# Minibinder replacements against protease synthase and sporulation negative regulatory protein PAI 1

The target was the bacterial protease synthase and sporulation negative regulatory protein PAI 1.

Target sequence: MSIRKATKKDLSRIAEIYVFNNRMNYWPIFKDDGFSFGELQVVTMVDNYFGKDEILKNILVYDDGLIKGFIEMKEREICKIYVDTFFQSKGIGKELMEYVINDYDANNLWALEKNEKAISFYIKHGFKLTGEKKFEEGTTEYLVHLTR

Starting binder sequence: MSDDDEKVIKAYEKLLKDIDEYYEKAMKSLIENGSSKEEREDIEEKRDILKKMAKYYISQLKKGEKISEEDKISLKNYMSYFIKYLIYIIKEN

Folding the sequences together gives this model.
Amino acid sequence: MSIRKATKKDLSRIAEIYVFNNRMNYWPIFKDDGFSFGELQVVTMVDNYFGKDEILKNILVYDDGLIKGFIEMKEREICKIYVDTFFQSKGIGKELMEYVINDYDANNLWALEKNEKAISFYIKHGFKLTGEKKFEEGTTEYLVHLTR
Amino acid sequence: MSDDDEKVIKAYEKLLKDIDEYYEKAMKSLIENGSSKEEREDIEEKRDILKKMAKYYISQLKKGEKISEEDKISLKNYMSYFIKYLIYIIKEN
Repeated sequence: MSIRKATKKDLSRIAEIYVFNNRMNYWPIFKDDGFSFGELQVVTMVDNYFGKDEILKNILVYDDGLIKGFIEMKEREICKIYVDTFFQSKGIGKELMEYVINDYDANNLWALEKNEKAISFYIKHGFKLTGEKKFEEGTTEYLVHLTR
Repeated sequence: MSDDDEKVIKAYEKLLKDIDEYYEKAMKSLIENGSSKEEREDIEEKRDILKKMAKYYISQLKKGEKISEEDKISLKNYMSYFIKYLIYIIKEN
């Protein structure tokens, strides 16, 4: 089985998957080089987020000899799910999603309103929009809530 | 600018040149083989982002700004992965 708990040795790879996915998702929309390529960095995400014990202990990775995706859980909430941009459309996201639905009873998440591909993916896995919205802190964007 | 930063800049410049060369060949192959518009747009977008990122890092290093070793290596690896993907597209046809 390719899905396992993350360890500290995985931190840089987890962070780079996150950073590059965010660059791919947000740079074409906002064209903000300073944020996307300056502020959003691998080392910063390791030091300020993923390296925290309470975060790392809740991360699962898809590892088949190379970590190609990860999911961060908080109880039954999916906090983050990302597949490396060069390994997408190979079923990795589906495997991660099915794993946490089955083993963590995952039942809710927040998604960027404008990220239609992500929302469609969640709907395919039984999630539905609740109608709740909140402002994503530090941005001009809204998050929408999905439950199953 | 350090000697290590100068080597990183040269590596990025070489990778940018390789991306331009292989991108043209890969896109020609995709068009000739009837690829979907979505596939071609995805590859174009990846190319644009990687080139912008590399140019941003080169500019910052020339100004003497610090970029972590992890971030410098990560960009190099993503550019290299993209080139390998472009080569795969070319060889598939």

All structures and effects on binding reported here came from computation, and none was measured in the laboratory.

## Binder positions near target Phe20 and Met24

The first step, S74L in binder helix 3, made predicted binding much weaker. Ser74 had hydrogen-bonded to target Glu16 and rested against Glu16 and Phe20, whereas leucine only touched Glu16. Binder Tyr78 also lost its hydrogen bond to target Arg13. A small hydroxyl side chain probably suited the neighbouring carboxylate better than a bulky hydrocarbon.

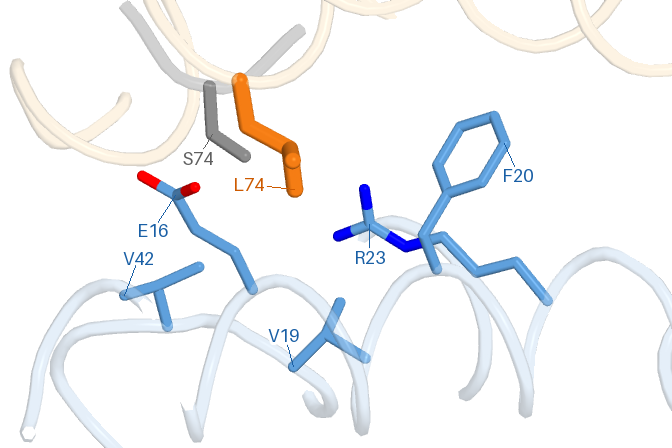
S74L is shown with the old side chain in gray, the new one in orange, and target residues including Glu16 and Phe20 in blue. Here and below, any dashes link polar atoms that lie close in one sampled model; the text goes by what most predictions agree on, which may be fewer bonds.

With E45I in helix 2, the modelled interaction got stronger, and this design became the baseline. Glu45 had lain against target Pro28, while isoleucine met Met24, a plausible partner for a nonpolar side chain. Binder Ile49 and Leu50 both reached target Phe20, and binder Lys46 gained a hydrogen bond to the Thr85 backbone. The gain may have reflected this resettling of the helix, although binder Tyr57 lost its bond to target Arg23.

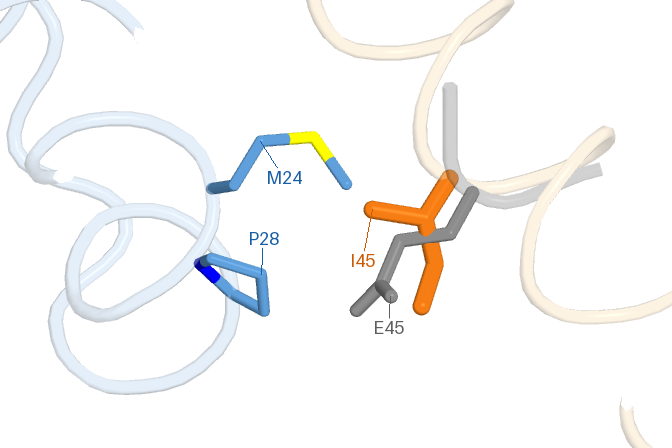
E45I is shown with target Met24 and Pro28.

Pairing I49Q/F82I, in helices 2 and 3 respectively, left the binder far less likely to bind, by the model. Ile49 had sat among target Phe20, Arg23, Met24, Trp27 and Phe37, and Phe82 had leaned on target Phe86. The variant could not be placed reliably on the target, so its contacts were unknown. A polar amide in that largely hydrophobic patch was a possible cause, but the two replacements could not be separated.

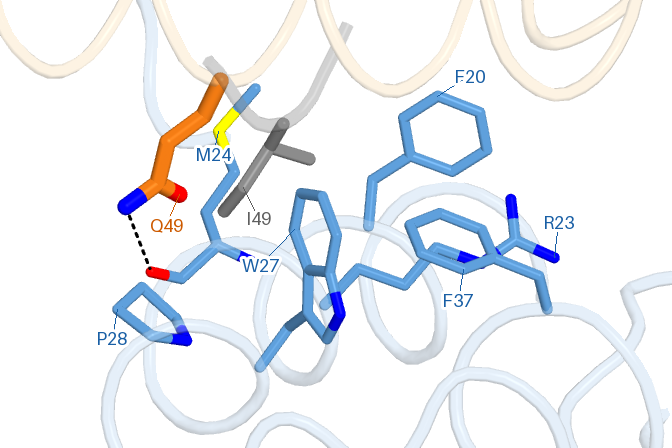
I49Q is shown with target Phe20, Met24, Trp27 and Phe37.

## The target-facing side of helix 3

F82Y left predicted affinity essentially unchanged and was not kept. Tyrosine lay against target Phe86 just as phenylalanine had, and its hydroxyl found no partner on the target.

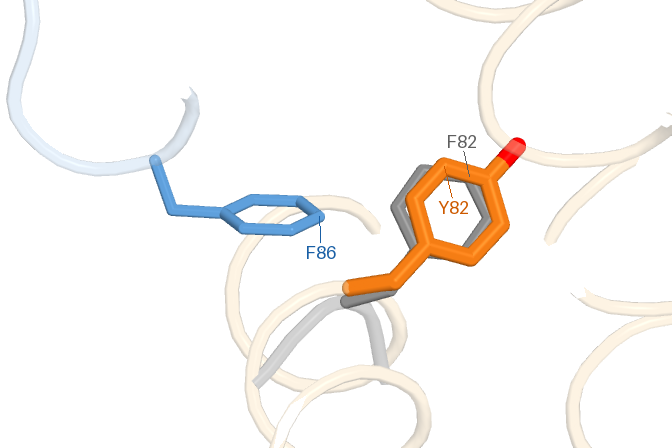
F82Y is shown beside target Phe86.

Predicted affinity decreased sharply with Y78F. Binder Tyr78 had hydrogen-bonded to target Arg13 and Asp84 while contacting Glu16, Phe20 and Phe86. Phenylalanine retained the latter contacts but lost the hydrogen bonds, and binder Lys46 let go of the Thr85 backbone. A wholly nonpolar ring appeared to be a poor match for a site bordered by charged residues.

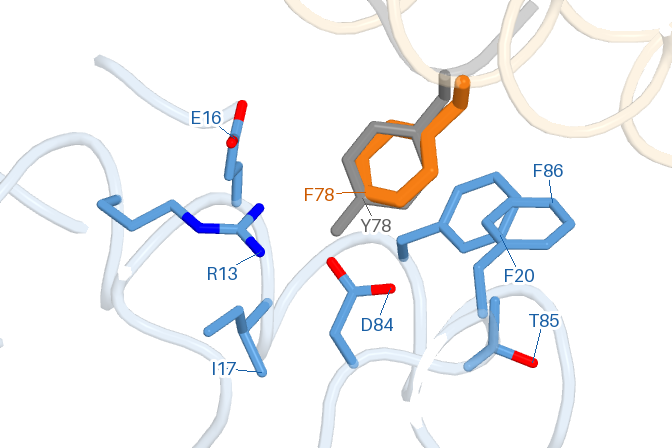
Y78F is shown with target Arg13, Glu16, Phe20, Asp84 and Phe86.

After D71H, the modelled interaction was much weaker. Binder Asp71 had nestled against target Gln41 and Val42 and hydrogen-bonded to the backbone of Val42 and Val43. Histidine still touched Val42 but bonded to Ser12 instead, and binder Tyr56 and Ser68 also lost contacts. The compact carboxylate probably fitted the backbone amides in a way the larger ring could not.

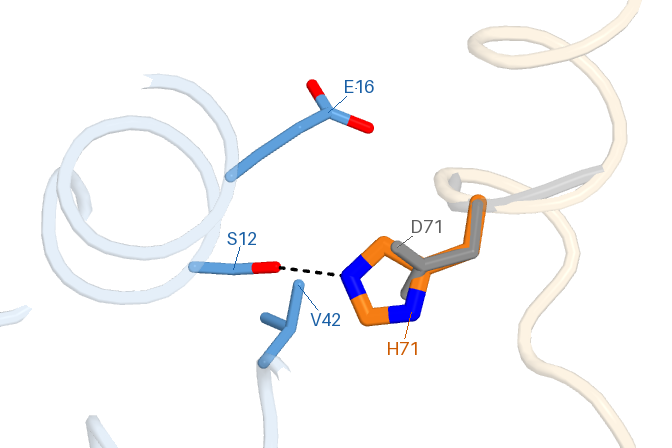
D71H is shown near target Ser12 and Val42, with the old binder superimposed on the new pose.

## Between target Phe20 and Phe86

L50V in helix 2 made no appreciable difference to predicted binding, and the baseline stood. The shorter side chain exchanged a contact with target Phe20 for one with Met24. Binder Ile45 and Lys46 lost contacts while Ile49, Tyr56 and Tyr57 gained others, and these shifts may have balanced out.

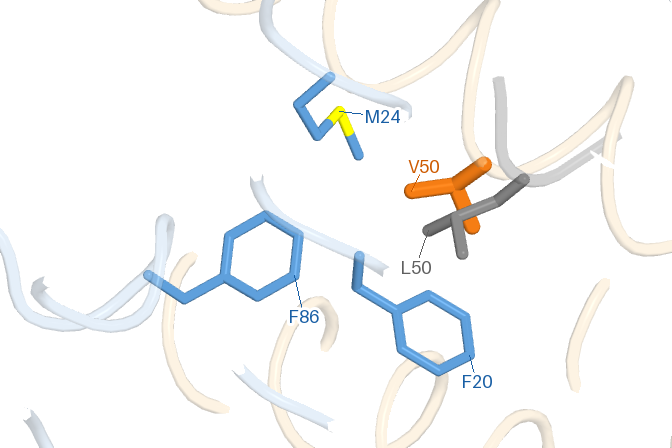
L50V is shown with target Phe20, Met24 and Phe86.

The Y78Q variant was about as likely to bind as the baseline, by the model, and was not adopted. Glutamine touched target Glu16 and Phe86 but lacked the tyrosine's hydrogen bonds to Arg13 and Asp84, while binder Tyr81 picked up target Phe87. Those bonds were therefore dispensable here, and their loss alone could not explain Y78F. A polar tip may have been enough to suit the charged surroundings.

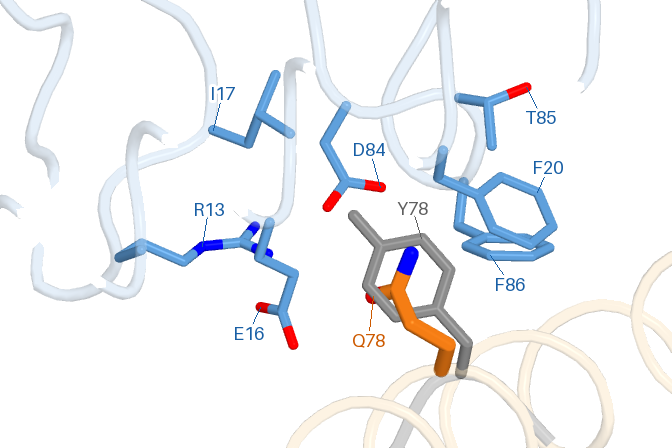
Y78Q is shown with target Arg13, Glu16, Asp84 and Phe86.

Predicted affinity increased with I49V/Y81Q, and both replacements joined E45I in the baseline. In helix 2, Val49 kept target Arg23 and Met24, gave up Phe20, Trp27 and Phe37, and reached Pro28. In helix 3, Gln81 contacted target Phe86 as tyrosine had. Binder Leu50 moved from Phe20 to Met24, Tyr56 gained Asp33 and Gly34, and Ile45 lost Met24. Smaller side chains may have let the helices settle more favorably, but neither replacement was tested alone.

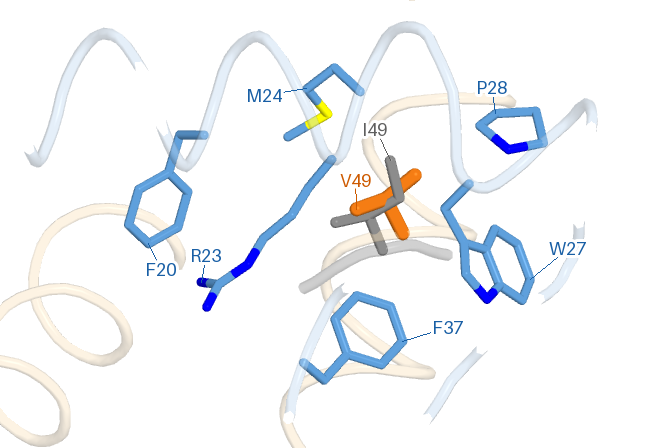
I49V is shown with target Arg23, Met24, Trp27 and Pro28.

## Along the target stretch from Phe37 to Val43

D71I in helix 3 made predicted binding far weaker. Isoleucine remained against target Val42 but could not reproduce the aspartate's hydrogen bonds to the Val42 and Val43 backbone, and several helix 2 contacts rearranged. Together with D71H, this suggested that the position depended on bonding to the target's main chain, despite the hydrophobic valines beside it.

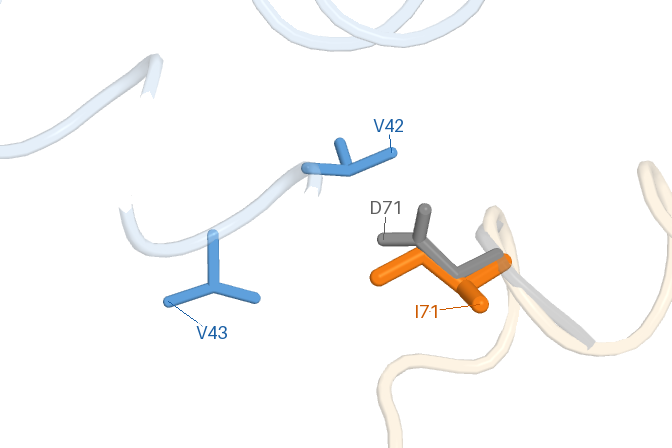
D71I is shown with target Val42 and Val43, with the old binder superimposed on the new pose.

The modelled interaction also weakened greatly with Y56Q/Y78L. In helix 2, Tyr56 had covered target Asp33, Gly34, Phe37 and Gly38, where the glycines leave room for a flat ring. Glutamine met only Phe37, adding a hydrogen bond to its backbone. Leu78 kept target Glu16 and Phe20 but lost Arg13 and the loop from Asp84 to Phe86. Either the reduced coverage at 56 or the nonpolar side chain at 78 could have been responsible.

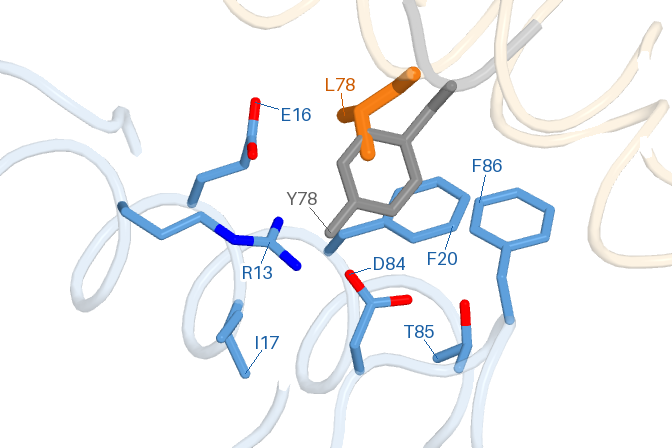
Y78L is shown with target Arg13, Glu16, Phe20 and Asp84.

Y57E in helix 2 decreased predicted affinity. In this baseline Tyr57 hydrogen-bonded to target Gln41, whereas glutamate made no lasting contact with the target. Binder Tyr56 also lost Gly34, and Asp71 lost its bond to the Val43 backbone. The added negative charge or these neighbouring losses may have contributed.

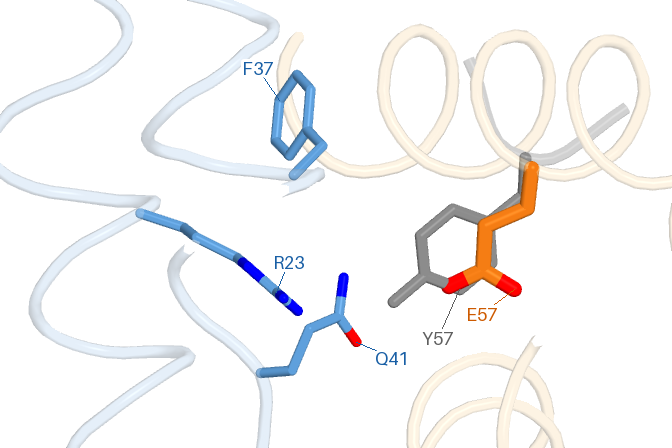
Y57E is shown with target Arg23, Phe37 and Gln41.

## Charged binder positions and their neighbours

By the model, the binder was less likely to bind with K46R/Y78V. In helix 2, Lys46 had touched target Met24, Thr85 and Phe86 and hydrogen-bonded to Thr85. Arginine kept Met24 and bonded to the Thr85 backbone. Val78 retained only Phe20 and Phe86, losing the tyrosine's polar partners. The result matched the other nonpolar replacements at 78, though a contribution from Arg46 could not be excluded.

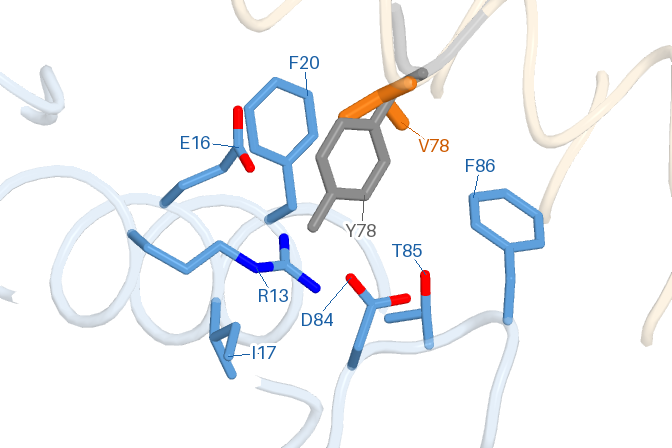
Y78V is shown with target Arg13, Phe20, Asp84 and Phe86.

The charge reversals K46E/E70R left the modelled interaction about the same and were not carried forward. Glu46 kept target Met24 but lost Thr85 and Phe86. In helix 3, Glu70 had hydrogen-bonded to target Ser12. Arginine bonded to that residue's backbone, formed a salt bridge with Glu16 and lay against Val42 and Val43. Gains at 70 may have offset losses at 46, or both may have mattered little.

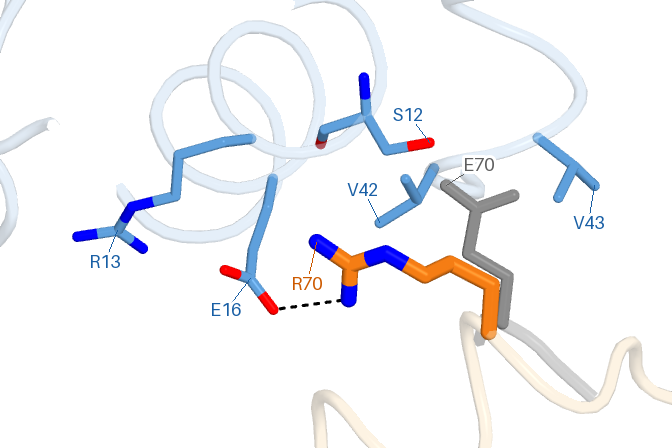
E70R is shown with target Ser12, Glu16, Val42 and Val43.

Predicted binding held steady with K52Q in helix 2, so the baseline remained. Glutamine stayed against target Trp27 and Phe37 and turned the lysine's salt bridge with Asp33 into a hydrogen bond, while binder Val49 reached Phe37. A long side chain with a polar end seemed sufficient, without a positive charge.

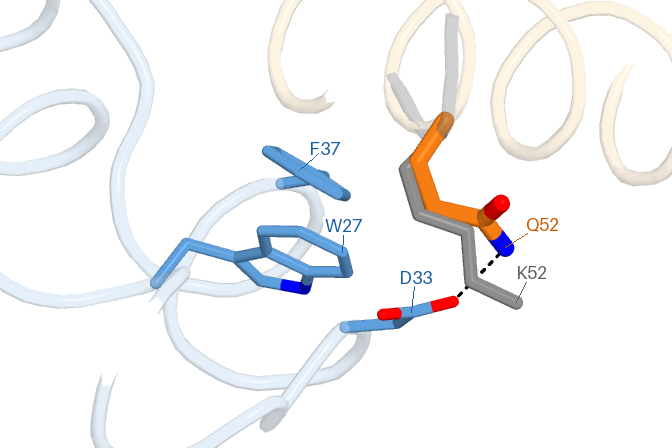
K52Q is shown with target Trp27, Asp33 and Phe37.

K46L/Y57Q produced no clear change in predicted affinity and was not retained. Leu46 gave up target Thr85 but lay against the hydrophobic Phe20, Met24 and Phe86, and binder Asp42 formed a salt bridge with target Lys117. Gln57, like Glu57, had no persistent target contact. Losing the bond to Gln41 was thus tolerable here, perhaps because glutamine was uncharged or because Leu46 compensated.

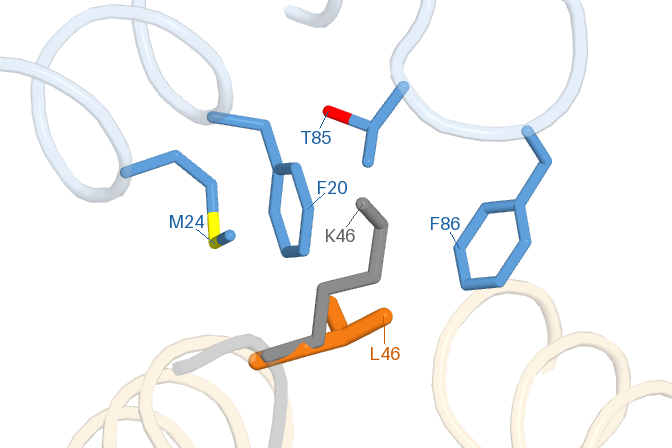
K46L is shown with target Phe20, Met24, Thr85 and Phe86.

## The interface as a whole

The best design carried E45I/I49V/Y81Q. Its predicted binding was far stronger than that of the starting binder, and its interface was modelled with confidence.

Final binder sequence: MSDDDEKVIKAYEKLLKDIDEYYEKAMKSLIENGSSKEEREDIEIKRDVLKKMAKYYISQLKKGEKISEEDKISLKNYMSQFIKYLIYIIKEN

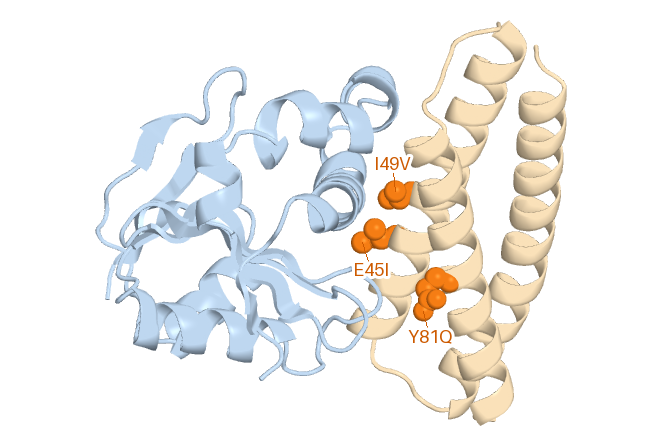
The final complex is shown with the target in pale blue, the binder in pale orange, and side chains that differ from the start as orange spheres.

On binder helix 3, the predictions favored polar side chains at the most sensitive positions: Asp71 against the target Val42 and Val43 backbone, a small Ser74 beside Glu16, and Tyr78 reaching Arg13 and Asp84, with glutamine a tolerated alternative. They argued against histidine or isoleucine at 71, leucine at 74, and purely nonpolar residues at 78, although only phenylalanine was isolated there. Target Phe86 accepted either phenylalanine or tyrosine at binder position 82.

On helix 2, the predictions favored hydrophobic residues facing the target surface formed by Phe20, Met24, Pro28 and Phe37, supplied by Val49, Leu50 and the unvaried Met53. Isoleucine was preferred to glutamate at 45, though it had no direct contact in the final complex. Support for Val49, Gln81 and the Tyr56 ring over target Gly34 and Gly38 came only from paired replacements. Position 52 accepted lysine or glutamine, and 46 and 70 tolerated other chemistries in some combinations. At 57, the predictions favored keeping tyrosine and avoiding glutamate.